The surface that this nanobody covered on thioredoxin from Oscillatoriales is made mostly of loops, bordered by short stretches of helix and strand. It lies beside the pair of cysteines that thioredoxins use to reduce disulfides.

Target sequence: MTANPIDLTTESFKSEVIESTDPVLVDFFAPWCGPCRVMNPLVATIAQDYAGVLKVAKLNVDDAPAIASQYKITAIPSLLVFRNGEVIEHLPGLISQAKLKERLQSLGLAPTALV

Starting nanobody: QVQLQESGGGLVQAGGSLRLSCAASGGTFSILTMAWFRQAPGKAREFAAGINDGGDRTDYEDSVKGRFTISRDNAKNTMYLQMNSLKPEDTAVYYCAATKESLWRLKGSESDYDYWGKGTQVTVSS

A model of the two together, with the target as the first chain:
């Protein structure tokens, strides 16, 4: 029905992110993080607007600390864009929807025709 | 601009206690991630204790764990460091530090924190 962000685990990260045929935007967050909660509606909107061209996922850093450490996450929220298993964009901290769409466009990604 | 001012330093005998305060102004205290760093004579400034914006997450450098307690009172725009069982090795200038970012790991480097106080001297005599 709708495109929603995928909830990642340590176990699903490889198959959902590294082995994905689509680019993947991963929101590294924690439930206790106030700015992370502010980002939730933005991340949900991006998942809807880019359905079919960008997979959007969330990773709770407390549940997957080895993965968060591997990608050198310090500030949260942090958005990472993966393509072909590699990080091609790292956006630490709060970001506006307009700025995020601008960065995605610079990577060759555009919203689907719905908007 | 966030401004930080430490107080409560001084001279104390080994085994004694001190409570440091860090008063914040010029911004919204309740969104700040905060920490105490310390710089012993001839050494780099290093993390001692950290606390998130809500006060429900804390972290400590190993050598102070169990002896130091960080806390905050968002109504008073003040962070505290209760230092018990003080040792001569705790002698240092103690700095209050803050950032507007949420940090997954509070125990970090100076570069994780944007705002700094001028420091307060703590001297523990043997």
């Amino acid at each position: 029905m709708t495109a929603n962000p995928i909830d990642l685990t340590t176990e699903s990260f490889k198959s959902e992110v590294i082995e994905s045929t689509d680019p993947v935007l991963v929101d590294f967050f924690a439930p206790w993080c106030g700015p992370c909660r502010v980002m939730n509606p933005l991340v949900a909107t991006i998942a809807q607007d880019y359905a079919g061209v960008l997979k959007v996922a969330k990773l709770n850093v407390d549940d997957a600390p080895a993965i968060a450490s591997q990608y050198k996450i310090t500030a949260i929220p942090s958005l990472l864009v993966f393509r072909n298993g590699e990080v091609i964009e790292h956006l630490p901290g709060l970001i506006s929807q307009a700025k995020l769409k601008e960065r995605l466009q610079s990577l060759g990604l555009a919203p689907t025709a719905l908007v | 601009q966030v401004q930080l001012q430490e107080s409560g330093g001084g001279l104390v005998q080994a085994g004694g206690s001190l409570r440091l305060s860090c008063a914040a102004s010029g911004g919204t205290f309740s969104i700040l991630t905060m920490a105490w760093f310390r710089q012993a004579p001839g050494k780099a400034r290093e993390f001692a204790a950290g606390i998130n914006d809500g006060g429900d997450r804390t972290d400590y450098e190993d050598s102070v764990k169990g002896r130091f307690t960080i806390s905050r009172d968002n109504a008073k725009n003040t962070m505290y460091l209760q230092m018990n069982s003080l040792k001569p090795e705790d002698t240092a200038v103690y700095y209050c530090a803050a950032t507007k970012e949420s940090l997954w790991r509070l125990k970090g480097s100076e570069s994780d924190y944007d705002y700094w106080g001028k420091g307060t001297q703590v001297t523990v005599s043997s």

Every structure here is a computed model, and every statement about binding is a prediction drawn from those models, with nothing measured. Residues are numbered sequentially along each chain, without an antibody numbering scheme.

At the start, the binder's R57, in CDR2, rested against target W32. The other main contacts came from CDR3. There, E101 and L103 lay against target A75, S102 met target I76, and R105 hydrogen-bonded to target S69. Binder W104 sat among the target's V61, P65, A68, I73 and I76. All swaps below are in the binder, and each mutant was built on and compared with the template, meaning the best design up to that point.

## Mutant 1: R57E

Introduced into the template, R57E produced a predicted loss in binding. The CDR2 arginine had lain against target W32, where its long, positively charged side chain could suit the face of an indole ring. Glutamate is shorter and oppositely charged, so it may have been a poor partner. The mutant could not be placed reliably on the target, which left its contacts unknown.

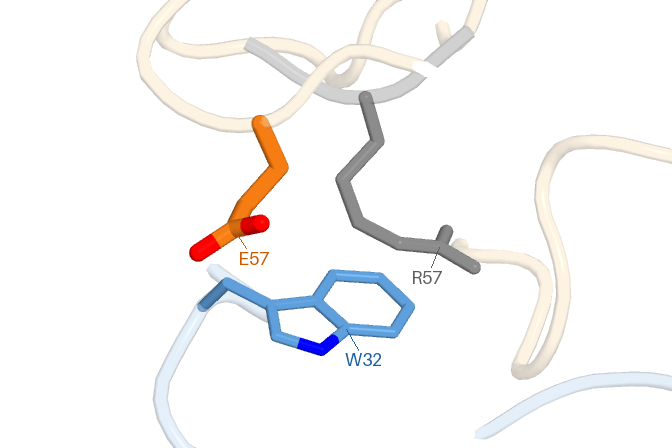
Close-up of R57E near target W32, with the old side chain in gray, the new one in orange and target residues in blue. Dashes in these pictures mark polar contacts in a single prediction; the discussion ignores those that don't recur across predictions.

## Mutant 2: R57E/L103N

The model indicated that R57E/L103N weakened the interface. Besides the charge reversal next to target W32, it put a polar amide in place of the CDR3 leucine that had touched target A75. Again no dependable binding geometry emerged. Since R57E was already unfavorable alone, the effect of L103N could not be read from this pair.

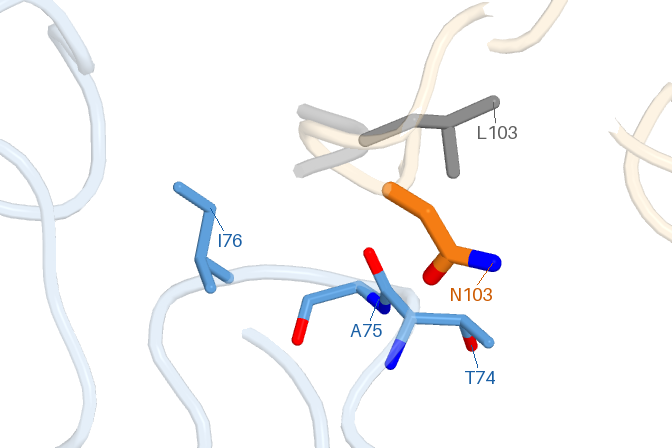
L103N, with the mutant laid onto the earlier design's pose, near target T74, A75 and I76.

## Mutant 3: W104P/D112H

Taken as a whole, W104P/D112H was predicted to bind less tightly than the template. Along with its broad nonpolar contact, binder W104 had hydrogen-bonded to target D62 and paired its backbone with that of target T74. Binder D112 had only grazed T74. Proline has neither a large ring system nor a backbone NH, which makes W104P the likelier cause, although the swaps were not separated and the mutant's placement was uncertain.

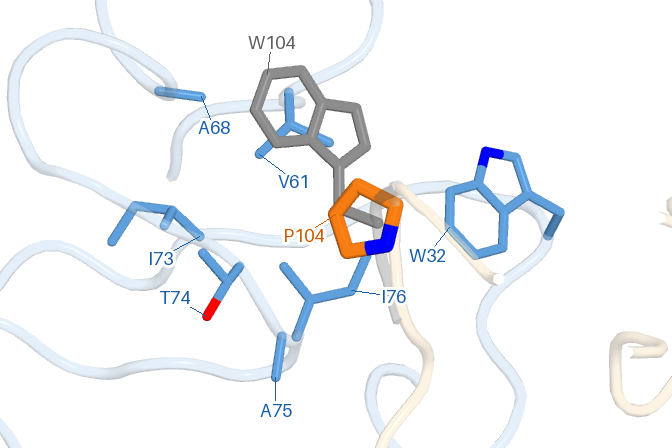
W104P among target W32, V61, A68 and I73 to I76.

## Mutant 4: K100D/W104Y

With K100D/W104Y, engagement with the target was expected to be impaired. Binder K100 had made no lasting target contact, though reversing its charge could have altered the shape of CDR3. Tyrosine kept an aromatic ring at 104 but offered less surface than tryptophan. Without a trustworthy model of the complex, neither explanation could be checked.

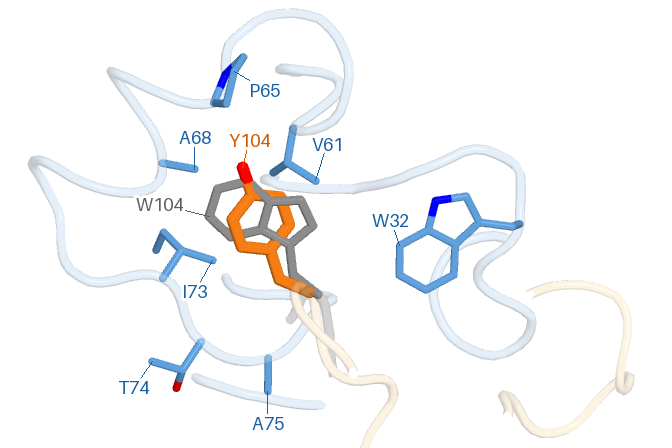
W104Y among target W32, V61, P65, A68, I73, T74 and A75.

## Mutant 5: R57N/S102P

After R57N/S102P, the binder was predicted to hold the target more loosely than the template did. Binder S102 had shared a main-chain hydrogen bond with target I76, an arrangement that proline could disrupt by removing the NH and constraining the loop. Asparagine at 57 also gave up the arginine's reach toward target W32. Either swap may have mattered, and the binding geometry was again unresolved.

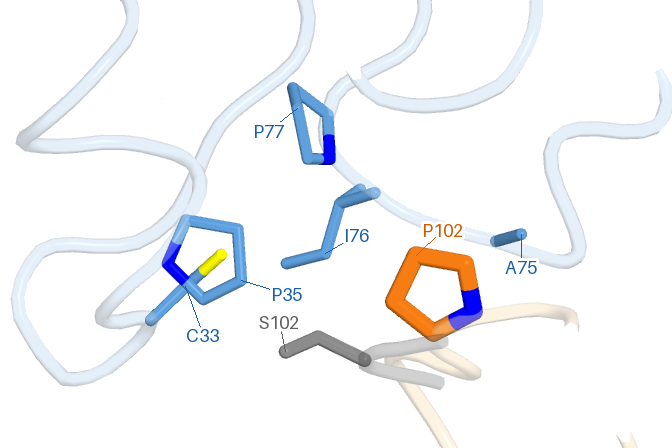
S102P near target C33, P35, A75, I76 and P77.

## Mutant 6: S102T/D112N

Assessed for binding, S102T/D112N came out far stronger than the template in the prediction. Threonine at 102 kept the serine's backbone bond and side-chain contact with target I76, and also reached target W32 and C33. Its extra methyl group plausibly filled a small nonpolar space there. At 112, neutral asparagine settled against target T74, which aspartate had only brushed. The gain belonged to the pair, and this mutant became the template.

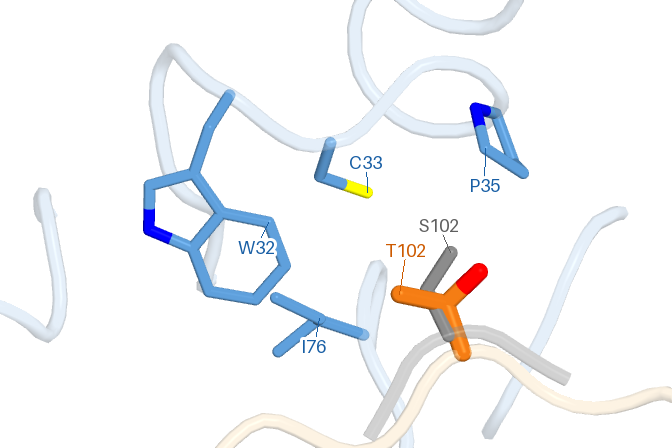
S102T beside target W32, C33, P35 and I76.

## Mutant 7: F29S/R105L

Added to the new template, F29S/R105L produced a predicted gain in binding. Position 29, in CDR1, had no persistent target contact as either phenylalanine or serine. At 105, the arginine's hydrogen bond to target S69 was lost, and leucine made only glancing contact with target T74. These contacts do not explain the gain, but they suggest that the S69 bond was dispensable. Both swaps were carried forward.

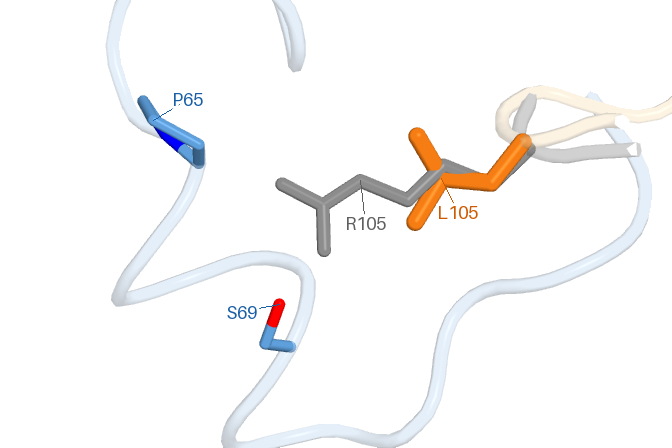
R105L near target P65 and S69.

## Mutant 8: E101F

According to the model, E101F strengthened the interface. The CDR3 glutamate had touched only target A75, whereas phenylalanine kept that contact and extended to target P92 and G93. Alanine, proline and glycine present a low, uncharged surface, which probably suited a flat ring better than a carboxylate. As a lone swap, E101F could be credited with the gain, and it joined the template.

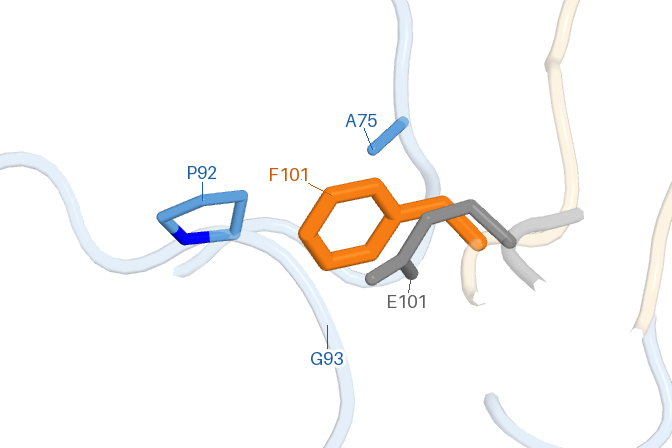
E101F against target A75, P92 and G93.

## Mutant 9: R57K/L103Y

Taken together, R57K/L103Y was predicted to bind far less tightly than the template. Lysine kept both the positive charge at 57 and the contact with target W32. In this template, binder L103 only skimmed target W32, T74, A75 and I76, while tyrosine pressed more firmly on T74 and A75. The contacts therefore gave no clear account of the loss. Lysine's lack of a flat guanidinium group and tyrosine's bulk were both possible causes.

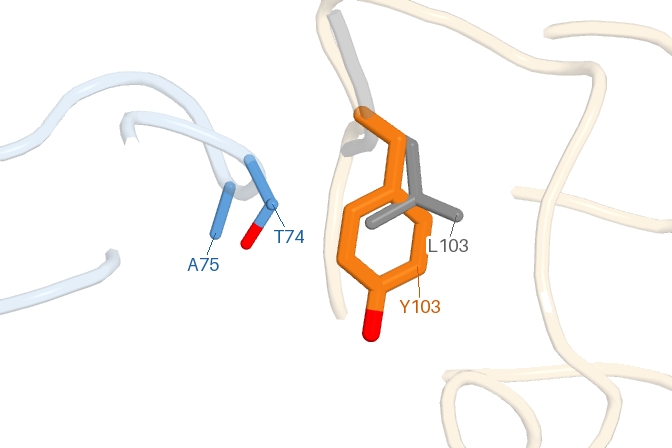
L103Y beside target T74 and A75.

## Mutant 10: T102L

Once the binder took on T102L, its engagement with the target was expected to be severely impaired. Leucine still touched target W32 and C33 and retained the backbone bond to target I76, but it lost the side-chain contact with I76. Threonine branches right next to the backbone, while leucine branches farther out and has no hydroxyl. The site thus seemed to need a compact shape more than added hydrophobicity.

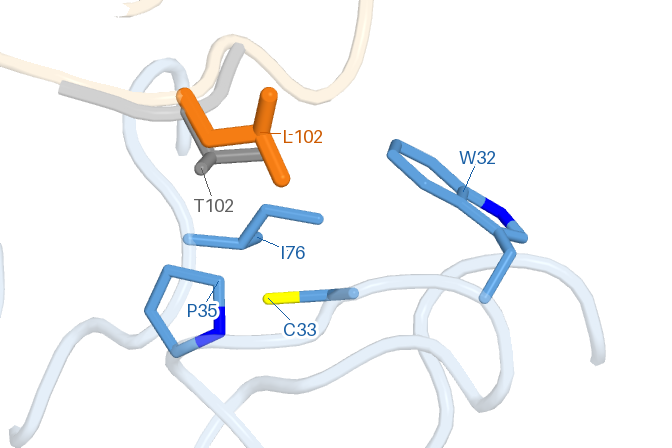
T102L beside target W32, C33, P35 and I76.

## Mutant 11: R57A

After R57A, the modeled binder held the target more loosely than the template did. Cutting the side chain back to a methyl group left position 57 without a lasting contact with target W32. Because alanine brings no opposing charge, the result suggested that arginine made a useful contribution of its own.

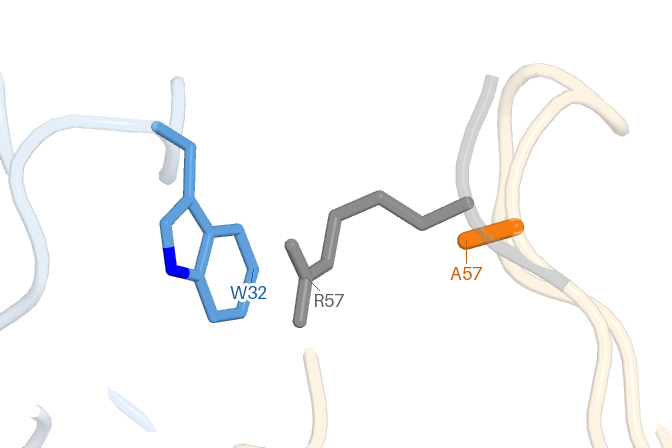
R57A near target W32.

## Mutant 12: R57I/W104P

The predicted binding of R57I/W104P was far weaker than the template's. These swaps replaced both the arginine against target W32 and the tryptophan that lay among target V61, P65, A68 and I76 and bonded to D62 and T74. As with the earlier proline at 104, no reliable placement was found, and the loss could not be divided between the two positions.

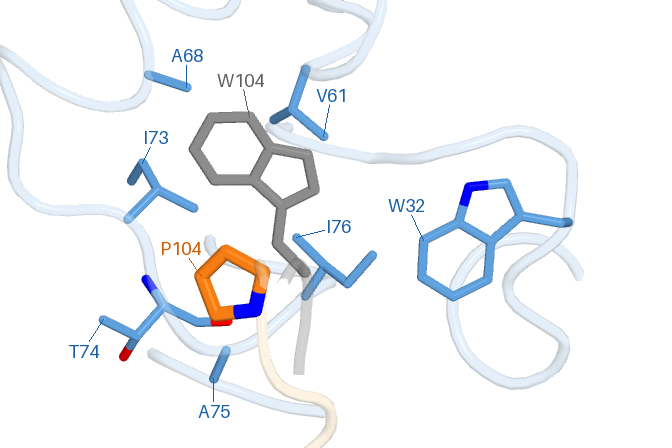
W104P, with the mutant laid onto the earlier design's pose, among target W32, V61, A68 and I73 to I76.

## Mutant 13: R57Y

Placed in the template, R57Y produced a large predicted loss in binding. Tyrosine still lay against target W32, so the contacts alone do not explain the drop. Touching that tryptophan was evidently not enough. Arginine's combination of charge, flexibility and a flat tip may have suited it in a way that a rigid, neutral ring did not.

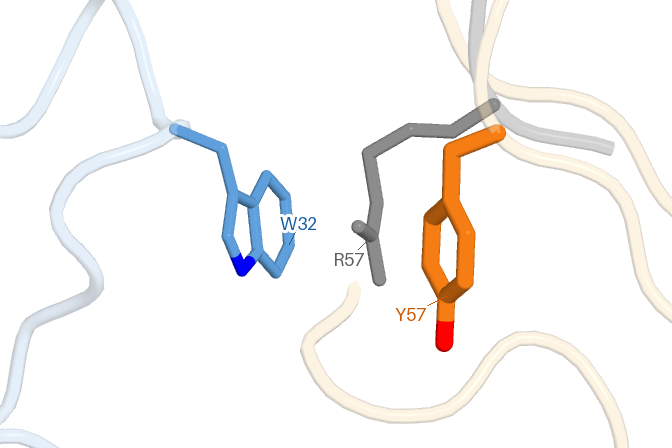
R57Y beside target W32.

## Mutant 14: F101Y/T102G

The model showed F101Y/T102G greatly weakening the interface. Tyrosine added a hydroxyl to the ring that had covered target A75, P92 and G93. Glycine removed the side chain that had met target W32, C33 and I76, and may also have loosened the backbone where it bonded to I76. The mutant's position on the target was uncertain, so tyrosine at 101 could not be judged separately.

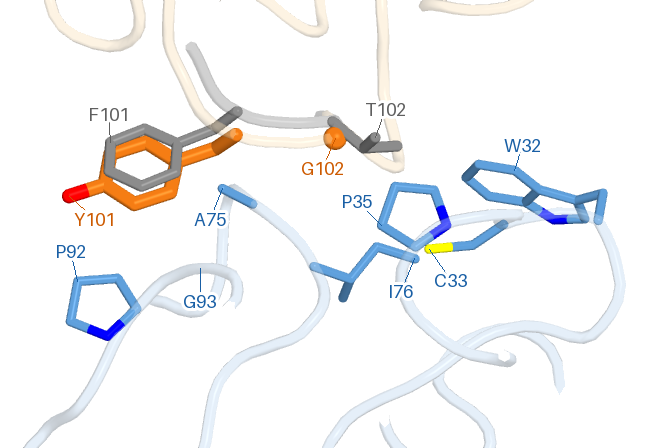
F101Y/T102G near target W32, C33, P35, A75, I76, P92 and G93.

## Mutant 15: T102F/W104M

As a pair, T102F/W104M was predicted to bind far less tightly than the template. Phenylalanine kept the threonine's contacts and added target P35. Methionine held on to target V61 and I76 and also touched I73 and T74, but it lost P65, A68 and the hydrogen bond to D62. Both backbone bonds survived, so they were not sufficient by themselves. Crowding at 102, poorer filling at 104, or both could have been responsible.

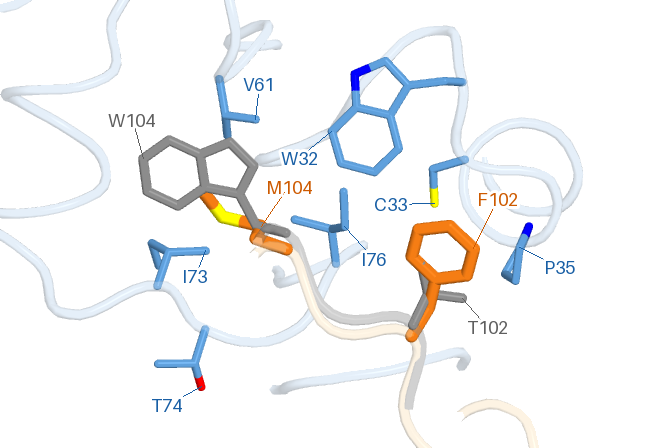
T102F/W104M among target W32, C33, P35, V61, I73, T74 and I76.

## Mutant 16: R57S

With R57S in the binder, engagement with the target was expected to suffer. Like alanine, serine made no stable contact with target W32. It was presumably too short, and its hydroxyl offered no apparent substitute for the arginine's interaction.

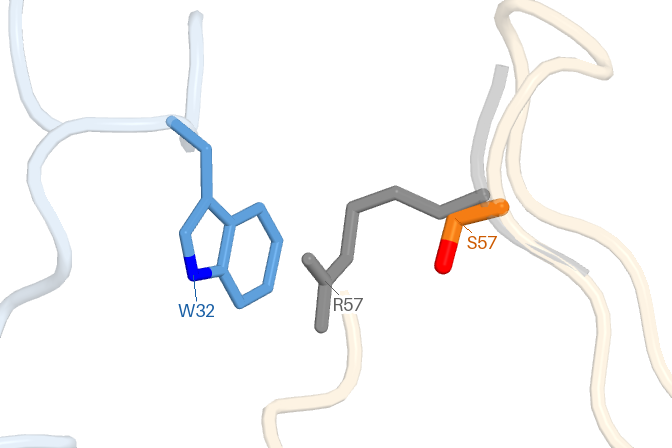
R57S near target W32.

## Mutant 17: L103S

After L103S, the predicted hold on the target was far looser than the template's. Leucine had made only light contact with target W32, T74, A75 and I76, and serine kept all of these but A75. So small a change hardly accounts for the size of the loss. Leucine may have supported the shape of CDR3 between binder T102 and W104, or shielded their backbone bonds from water.

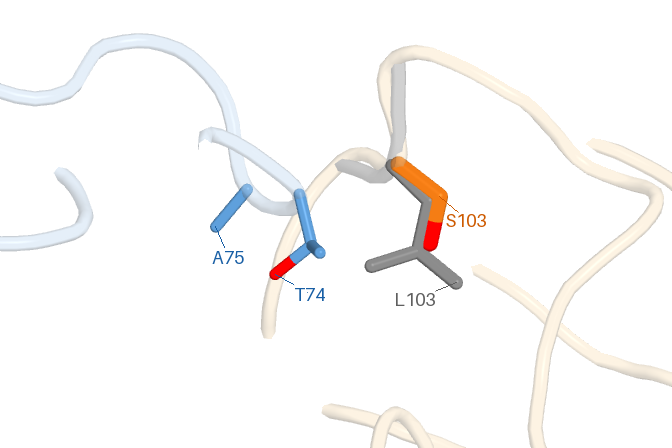
L103S beside target T74 and A75.

## Mutant 18: W104Y

Assessed as a single swap, W104Y was predicted to bind less strongly than the template. Tyrosine kept contact with target V61, A68 and I76, as well as the backbone bond to target T74. It lost target P65, and it hydrogen-bonded to the backbone of V61 instead of to D62. The smaller ring appeared to reproduce only part of tryptophan's fit, and the template was retained.

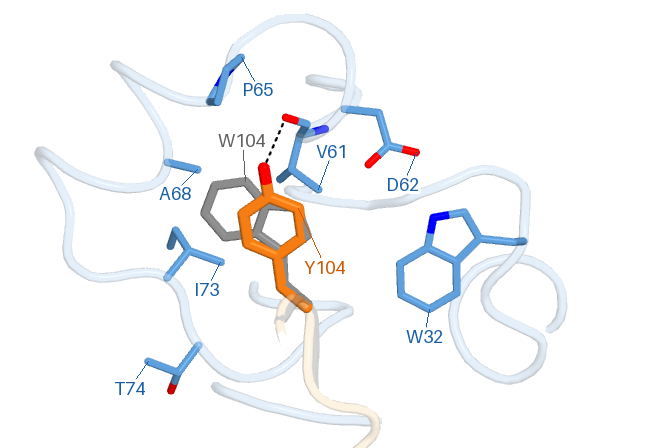
W104Y among target W32, V61, D62, P65, A68, I73 and T74.

## The resulting design

The best design was mutant 8, carrying F29S/E101F/S102T/R105L/D112N. It was predicted to bind far better than the starting nanobody, and its interface was modeled with confidence.

Final sequence: QVQLQESGGGLVQAGGSLRLSCAASGGTSSILTMAWFRQAPGKAREFAAGINDGGDRTDYEDSVKGRFTISRDNAKNTMYLQMNSLKPEDTAVYYCAATKFTLWLLKGSESNYDYWGKGTQVTVSS

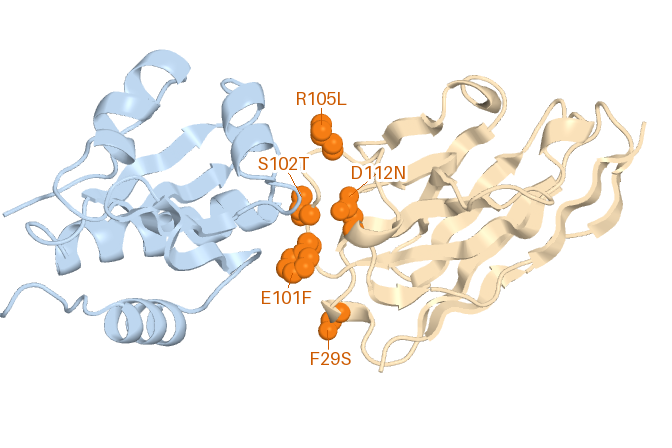
The whole final complex, with the target in pale blue, the binder in pale orange and the side chains that differ from the start as orange spheres.

## What this target wants from a binder

The predictions favored an interface carried by binder positions 57, 101, 102 and 104, with CDR3 bonded to the backbone of target T74 and I76. At 104 they favored tryptophan, which spanned target V61, P65, A68 and I76 while hydrogen-bonding to D62. At 102 they favored compact threonine against target W32, C33 and I76, and at 101 a phenylalanine ring over target A75, P92 and G93. Arginine remained the preferred residue at 57, against target W32. Leucine was worth keeping at 103 despite its light contact, whereas the bond from 105 to target S69 could be given up.

The clearest swaps to avoid, each unfavorable alone in the predictions, were glutamate, alanine, serine or tyrosine at 57, leucine at 102, serine at 103 and tyrosine at 104. Proline at 102 or 104, and glycine or phenylalanine at 102, also looked risky, though they appeared only alongside other swaps. Across this surface, the models favored side chains of the right size and shape over those that merely touched more of the target.